User: The target is an EF-hand domain-containing protein from Lupinus.

Target sequence: MAKFDSKALPSNLPMIEKKIREILRKADKNKDNCLSRDELKKAFKDFGSYWPDLRSYLAMKKADTNRDGHISGEDELDMLVDYILDCKSKHYKF

Starting minibinder sequence: QPKRYVSFYILQQYDGGKPYIFIRADGIIYILKVNQKVSEKKIDKAIKLMKKEYKKALKSSDEFYEFVVKIYEILGVEPDDVKPEKYKQ

Structure prediction before any mutation:
């Protein structure tokens, strides 16, 4: 039976998403609900990324839909969270 | 003295077709070890891409990351799935 599909998602996904959002909230150091690329780099380092510079670039490219160089607003934040969840690395800490 | 310097080598000398990719950028050598056998077609395709596009990779950090992502895609390697080894030089 091929259980591949969405079954790659862990059973504790709601808790994982909550932890991701908490880490992103802490990365927003000036509490302006905007995440800069440098703040993303620090967040990916905290997630356990081996190459935070590369990951922050990719995350910005995916989620910064208005191309203003920041991730802001609920839609862009949701896209960022989806990108982080889609990362296949098992060494991330969340 | 050049900043954002990029050079690369692909070595297929170990483990029977498991390539090591050496990417030198900004005085750091990244060694990417692919933990699976990669066909000669994929290796040839990666070499062609690297020769064709390395000059774009010199323009900025973002173009270097695009260059690296394209190599990962050709070889079937997920970014961050394999810890790159870093050597200061």
């Amino acid at each position: 039976m091929a259980k591949f599909d969405s079954k790659a998602l862990p059973s504790n996904l709601p808790m994982i998403e909550k932890k991701i959002r908490e880490i992103l909230r802490k990365a927003d150091k000036n509490k302006d609900n905007c995440l800069s690329r440098d703040e993303l780099k620090k967040a990916f380092k905290d997630f356990g990324s081996y190459w935070p510079d590369l990951r922050s670039y990719l995350a910005m490219k995916k989620a910064d839909t208005n191309r203003d160089g920041h991730i802001s607003g609920e839609d862009e934040l949701d896209m960022l969270v989806d990108y982080i969840l889609d990362c296949k690395s098992k060494h991330y800490k969340f | 003295q050049p900043k954002r310097y990029v050079s690369f080598y692909i070595l297929q000398q170990y483990d029977g077709g498991k390539p090591y990719i050496f990417i030198r950028a900004d005085g750091i050598i990244y060694i990417l070890k692919v933990n699976q056998k990669v066909s000669e077609k994929k290796i040839d395709k990666a070499i062609k891409l690297m020769k064709k596009e390395y000059k774009k990779a010199l323009k900025s950090s973002d173009e270097f990351y695009e260059f690296v992502v394209k190599i990962y895609e050709i070889l079937g390697v997920e970014p961050d799935d394999v810890k790159p080894e870093k050597y200061k030089q």

Expert: All structures and binding outcomes here are computed predictions, and none is an experimental measurement.

User: What happens when the binder takes Tyr30 to Arg, Glu78 to Tyr and Pro79 to His?

Expert: Predicted affinity decreases. Position 30 is in the binder's third strand, and the other two are in a loop. Neither the starting design nor this mutant is placed reliably on the target, so contacts cannot explain the drop. The starting design is the current lead.

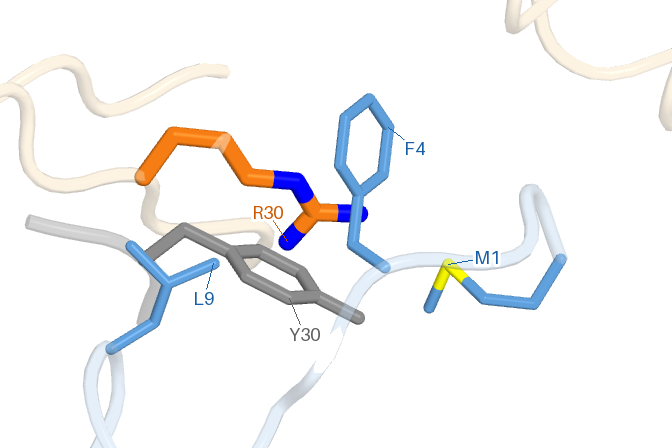
Tyr30 to Arg near target Met1, Phe4 and Leu9, with the old side chain gray, the new one orange and target residues blue. Here and below, any dashes link polar atoms that lie close in one sampled model; a bond that most other predictions lack is treated as absent in the text.

User: What about Glu66 to Asp, Asp80 to Arg and Lys83 to Ser?

Expert: Predicted binding is weaker. The mutant shortens an acid in the second helix, reverses one loop charge and removes another. Its placement is also uncertain, and the substitutions are dropped.

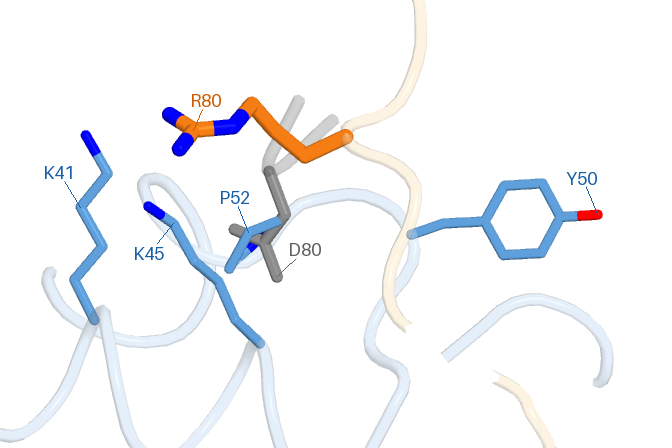
Asp80 to Arg, with target Lys41, Lys45, Tyr50 and Pro52.

User: And Glu66 to Asn with Tyr72 to Met?

Expert: Predicted affinity is essentially unchanged. The second helix loses a charge and an aromatic ring, but without a dependable pose this says little about either position. The current lead stays.

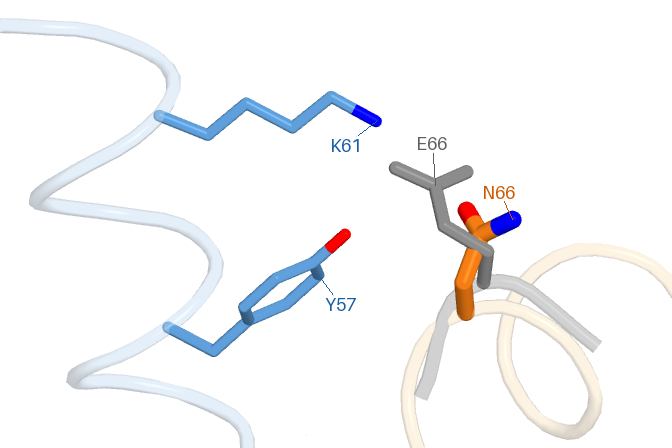
Glu66 to Asn, with target Tyr57 and Lys61.

User: How do Asp62 to Ile, Tyr65 to Val and Asp80 to Val fare?

Expert: Together they are predicted to be harmful. They put branched hydrophobic side chains at two helix positions and one loop position. No clear binding mode emerges to account for the loss, and none is kept.

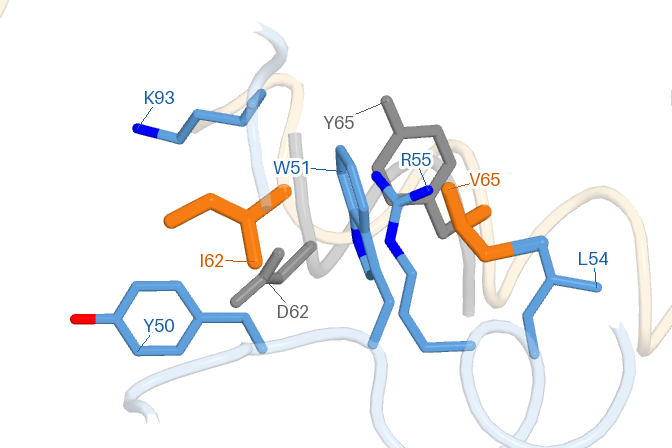
Tyr65 to Val and Asp62 to Ile, with target Tyr50, Trp51, Leu54, Arg55 and Lys93.

User: What do Asp81 to Glu and Val82 to Thr do?

Expert: Predicted affinity falls. These are conservative loop substitutions, one lengthening an acid and the other adding a hydroxyl. The complex is too uncertain to show why they cost anything, and the current lead stands.

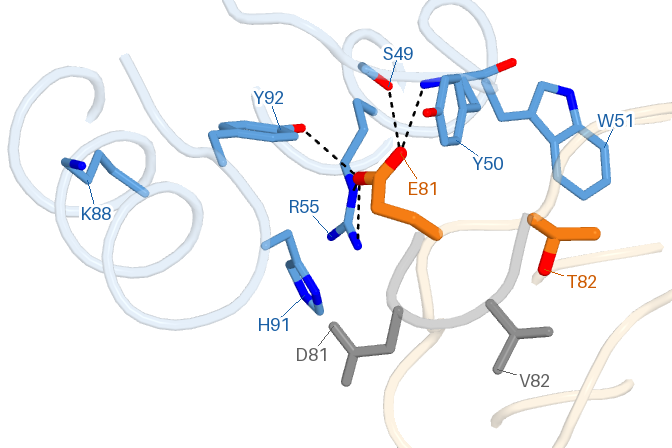
Asp81 to Glu and Val82 to Thr, with target residues including Tyr50, Trp51, Arg55 and Tyr92.

User: Suppose the loop takes Glu78 to Met and Asp80 to Asn.

Expert: This mutant has weaker predicted binding and is set aside. It removes two negative charges from the loop, though with the docking unresolved I cannot tie that to any target residue.

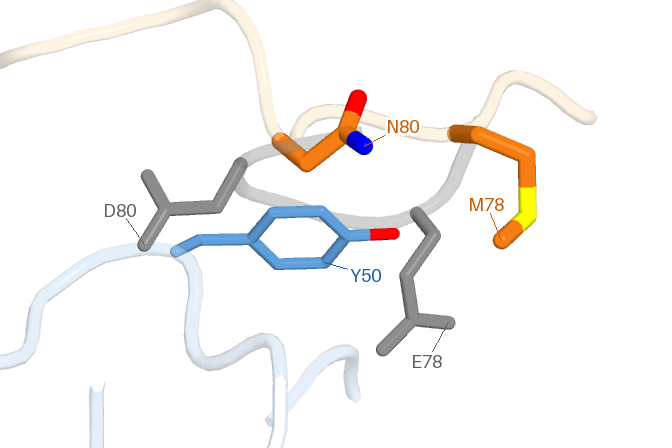
Asp80 to Asn and Glu78 to Met, with target Tyr50.

User: What about Tyr65 to His and Lys83 to Phe?

Expert: Predicted affinity decreases here too. The helix gets a smaller, more polar ring and the loop trades a charge for an aromatic group. There are no trustworthy contacts to interpret, so the starting design remains the current lead.

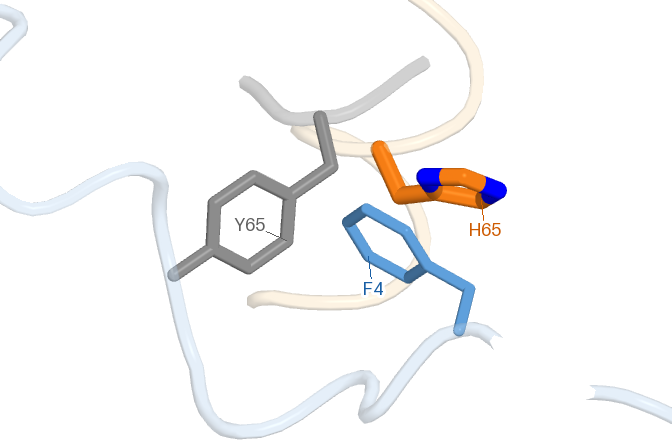
Tyr65 to His, with target Phe4.

User: How about Arg4 to Asn, Val6 to Gly and Asp62 to Asn?

Expert: Predicted affinity increases, and this mutant becomes the current lead. The binder now has a well-defined position on the target. Asn62, in its second helix, hydrogen-bonds to target Arg37 and rests against target Tyr57. Asn4 and Gly6, in a loop near the N-terminus, make no lasting contact.

A neutral amide may suit a spot that combines a polar partner with an aromatic surface. However, the other two substitutions could act through the binder's own conformation, so Asn62 cannot take sole credit.

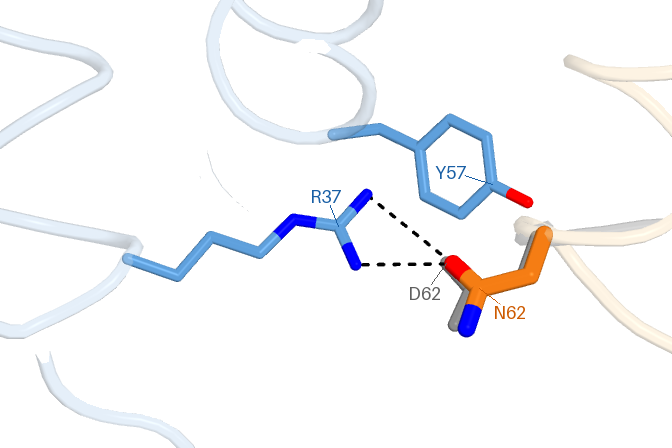
Asp62 to Asn, with target Arg37 and Tyr57.

User: On that background, what do Tyr72 to Phe, Glu78 to Leu and Val82 to Ala do?

Expert: Predicted affinity falls sharply. In the current lead, Tyr72 in the helix grazes target Trp51, while the loop's Glu78 and Val82 only brush target Lys88 and Tyr50, respectively. The mutant loses its defined pose altogether. Such light contacts do not explain so large a loss, and these residues may instead help shape the binder. All three are retained as they were.

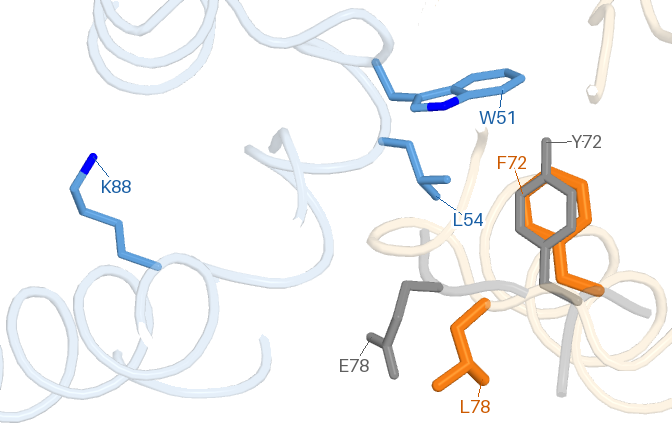
Tyr72 to Phe and Glu78 to Leu, with target Trp51, Leu54 and Lys88.

User: And Glu78 to Ser with Lys83 to Pro?

Expert: The pair is predicted to be very harmful and is discarded. Binder Lys83 lies against target Tyr50 in the current lead, and Glu78 sits at the edge of target Lys88. With both replaced, the binder no longer docks reliably. Either the lost acid or the backbone restriction from proline could be responsible.

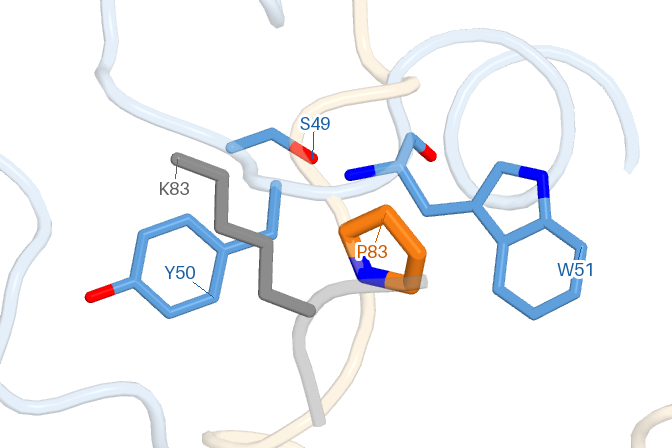
Lys83 to Pro, overlaid on the current lead's pose, with target Ser49, Tyr50 and Trp51.

User: What happens with Leu32 to Thr, Tyr65 to Asp and Val69 to Ile?

Expert: Predicted binding is weaker, and the binder adopts a different pose. In the current lead, Leu32 in the third strand touches target Trp51. In the helix, Tyr65 lies across target Asp53, Leu54 and Tyr57, and Val69 meets target Leu58.

In the mutant, Thr32 has no stable contact. Asp65 sits by target Leu58 and forms a salt bridge with target Lys61, while Ile69 moves to target Trp51, Leu54 and His91. The new contacts apparently do not make up for the leucine and the broad aromatic ring, so the current lead stays.

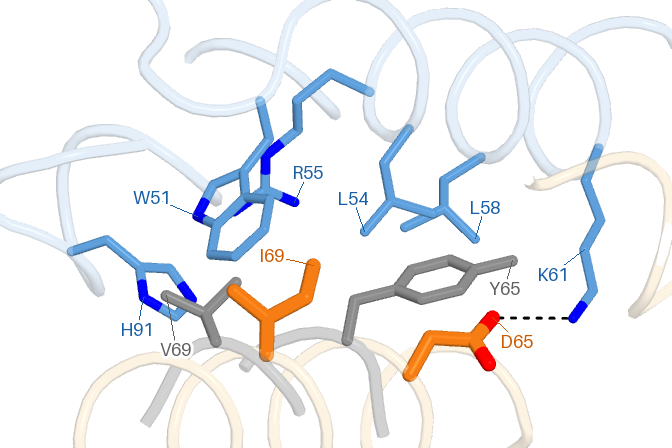
Tyr65 to Asp and Val69 to Ile in the mutant's pose, with target Trp51, Leu54, Arg55, Leu58, Lys61 and His91.

User: What about Lys83 to Pro with Pro84 to Val?

Expert: Predicted affinity rises, making this the current lead. The loop's proline effectively moves back one position. Pro83 takes over the lysine's contact with target Tyr50. Val84 meets target Trp51, where Pro84 touched both rings. Elsewhere, binder Pro79 gains contact with target Arg55, and binder Lys86 with Trp51.

Compact nonpolar side chains suit aromatic surfaces, and the loop may now fit them better. Proline at 83 is evidently tolerable, so the earlier loss may reflect Glu78 to Ser, or having consecutive prolines at 83 and 84.

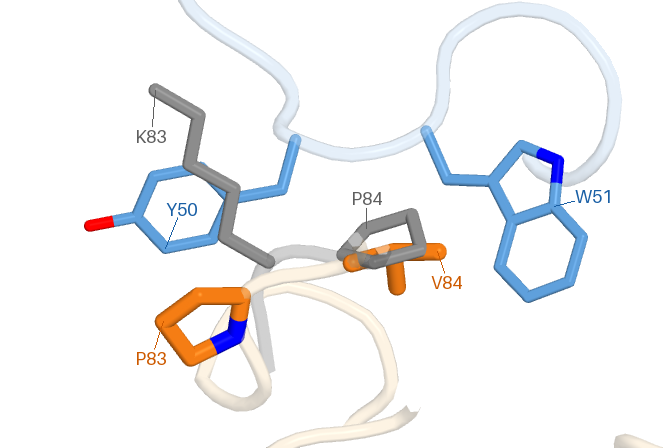
Pro84 to Val and Lys83 to Pro, with target Tyr50 and Trp51.

User: How does the mutant with Phe64 to Ala and Glu66 to Asn do?

Expert: Its predicted binding is much weaker, and it is not kept. In the current lead's helix, Phe64 presses against target Trp51. Glu66 contacts and hydrogen-bonds to target Tyr57, and forms a salt bridge with target Lys61. Alanine lacks the ring and asparagine lacks the charge, and the pose becomes uncertain. Both losses could matter. The earlier neutral result with Asn66 is little guide, since that background has no settled interface.

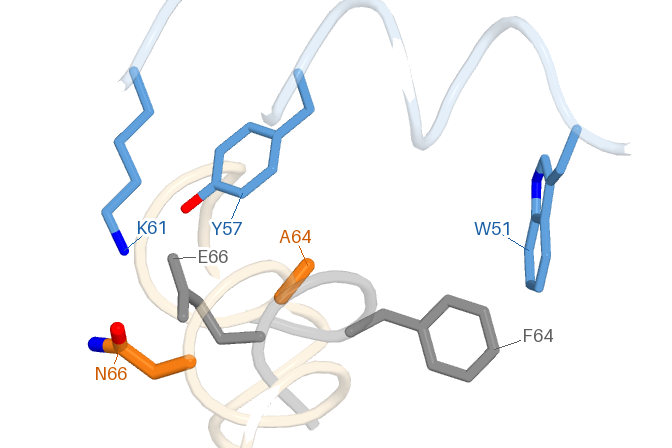
Glu66 to Asn and Phe64 to Ala, overlaid on the current lead's pose, with target Trp51, Tyr57 and Lys61.

User: What do Tyr72 to Phe, Asp80 to Glu and Lys86 to Gln do?

Expert: Predicted affinity decreases steeply, so the current lead stands. Binder Asp80 hydrogen-bonds to target Ser49 and Tyr92 and forms a salt bridge with target Arg55. Glu80 keeps these bonds, but fits less closely and loses the backbone-mediated hydrogen bonds to target Tyr50 and His91. The longer acid may be too large for the site.

In the fourth strand, Gln86 gives up the lysine's salt bridge with target Asp53 and its contact with target Trp51, and only skims target Tyr50. Binder Phe72 and Pro79 now lie against Trp51, but Phe64 no longer does. The cost cannot be assigned to one substitution.

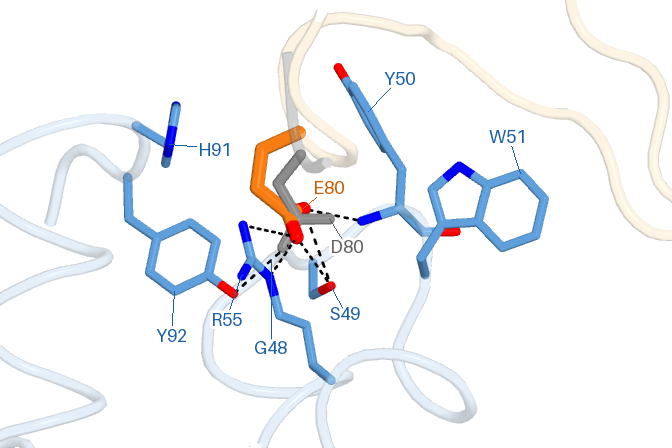
Asp80 to Glu, with target residues including Ser49, Tyr50, Arg55, His91 and Tyr92.

User: And Asp80 to Asn with Pro83 to Ser?

Expert: Predicted affinity drops a long way, and both are rejected. The mutant has no reliable pose. Asparagine matches aspartate in size but cannot form the salt bridge with target Arg55. Serine is more flexible than proline and offers target Tyr50 less nonpolar surface. Either could plausibly unsettle the loop.

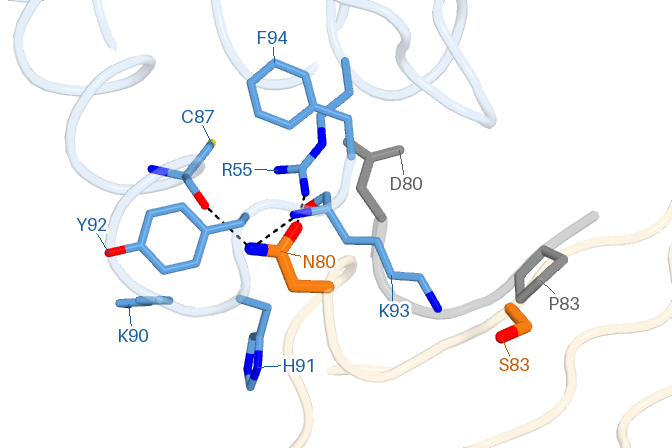
Asp80 to Asn and Pro83 to Ser, with target residues including Arg55, His91 and Tyr92.

User: What about Lys33 to Pro and Glu66 to Asp?

Expert: The pair is predicted to be helpful, and this mutant becomes the current lead. Position 33, in the third strand, has no persistent target contact before or after. Asp66 preserves the glutamate's interactions with target Tyr57 and Lys61.

The contacts change in and around the loop. Binder Glu78 gains a salt bridge with target Arg55, Pro79 swaps its packing against Arg55 for a backbone hydrogen bond, and Asp80 settles against target Tyr50. Binder Lys86 loses its salt bridge with target Asp53. The binder may sit a little differently, but neither substitution is isolated as the cause. Asp66 also appears in an earlier weaker mutant, alongside Asp80 to Arg and Lys83 to Ser.

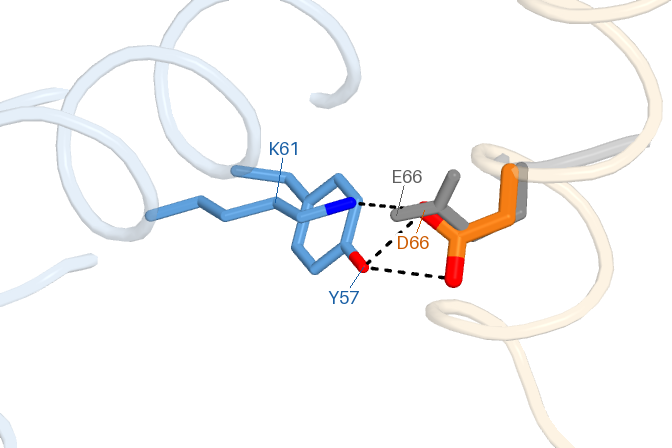
Glu66 to Asp, with target Tyr57 and Lys61.

User: Which design is best overall?

Expert: The current lead, which has far stronger predicted binding than the start and a confidently modelled interface. It carries Arg4 to Asn, Val6 to Gly, Lys33 to Pro, Asp62 to Asn, Glu66 to Asp, Lys83 to Pro and Pro84 to Val.

Final sequence: QPKNYGSFYILQQYDGGKPYIFIRADGIIYILPVNQKVSEKKIDKAIKLMKKEYKKALKSSNEFYDFVVKIYEILGVEPDDVPVEKYKQ

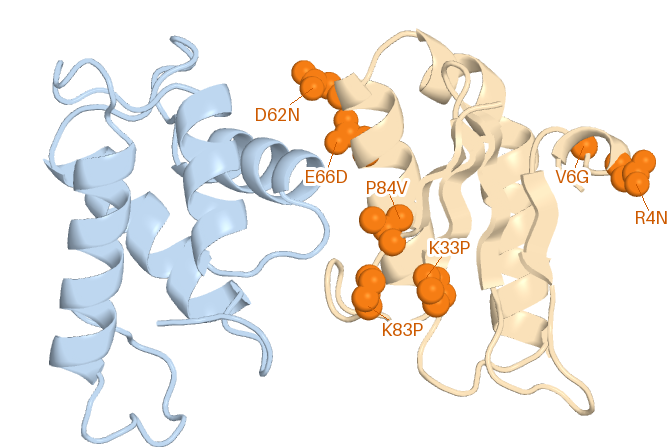
The final complex, with the target pale blue, the binder pale orange and side chains that differ from the start as orange spheres.

User: What does this target want from a binder?

Expert: The predictions favor a largely nonpolar cradle around target Trp51, formed by binder Tyr30, Leu32, Phe64, Tyr65, Val68, Val84 and Lys86. Binder Pro83 covers target Tyr50, Tyr65 extends over target Leu54 and Tyr57, and Val69 meets target Leu58.

They also favor acids facing the target's basic residues. Binder Asp80 reaches target Arg55, Ser49, Tyr92 and the nearby backbone, with Glu78 also pairing with Arg55. An acid at binder position 66 serves target Tyr57 and Lys61, and Asn62 fits beside target Arg37.

The substitutions to avoid are those replacing binder Glu78 or Asp80, even Asp80 to Glu, and those shrinking Phe64 or Tyr65. Every mutant that does so has weaker predicted binding, although each carries other substitutions, so the role of any single position remains an inference.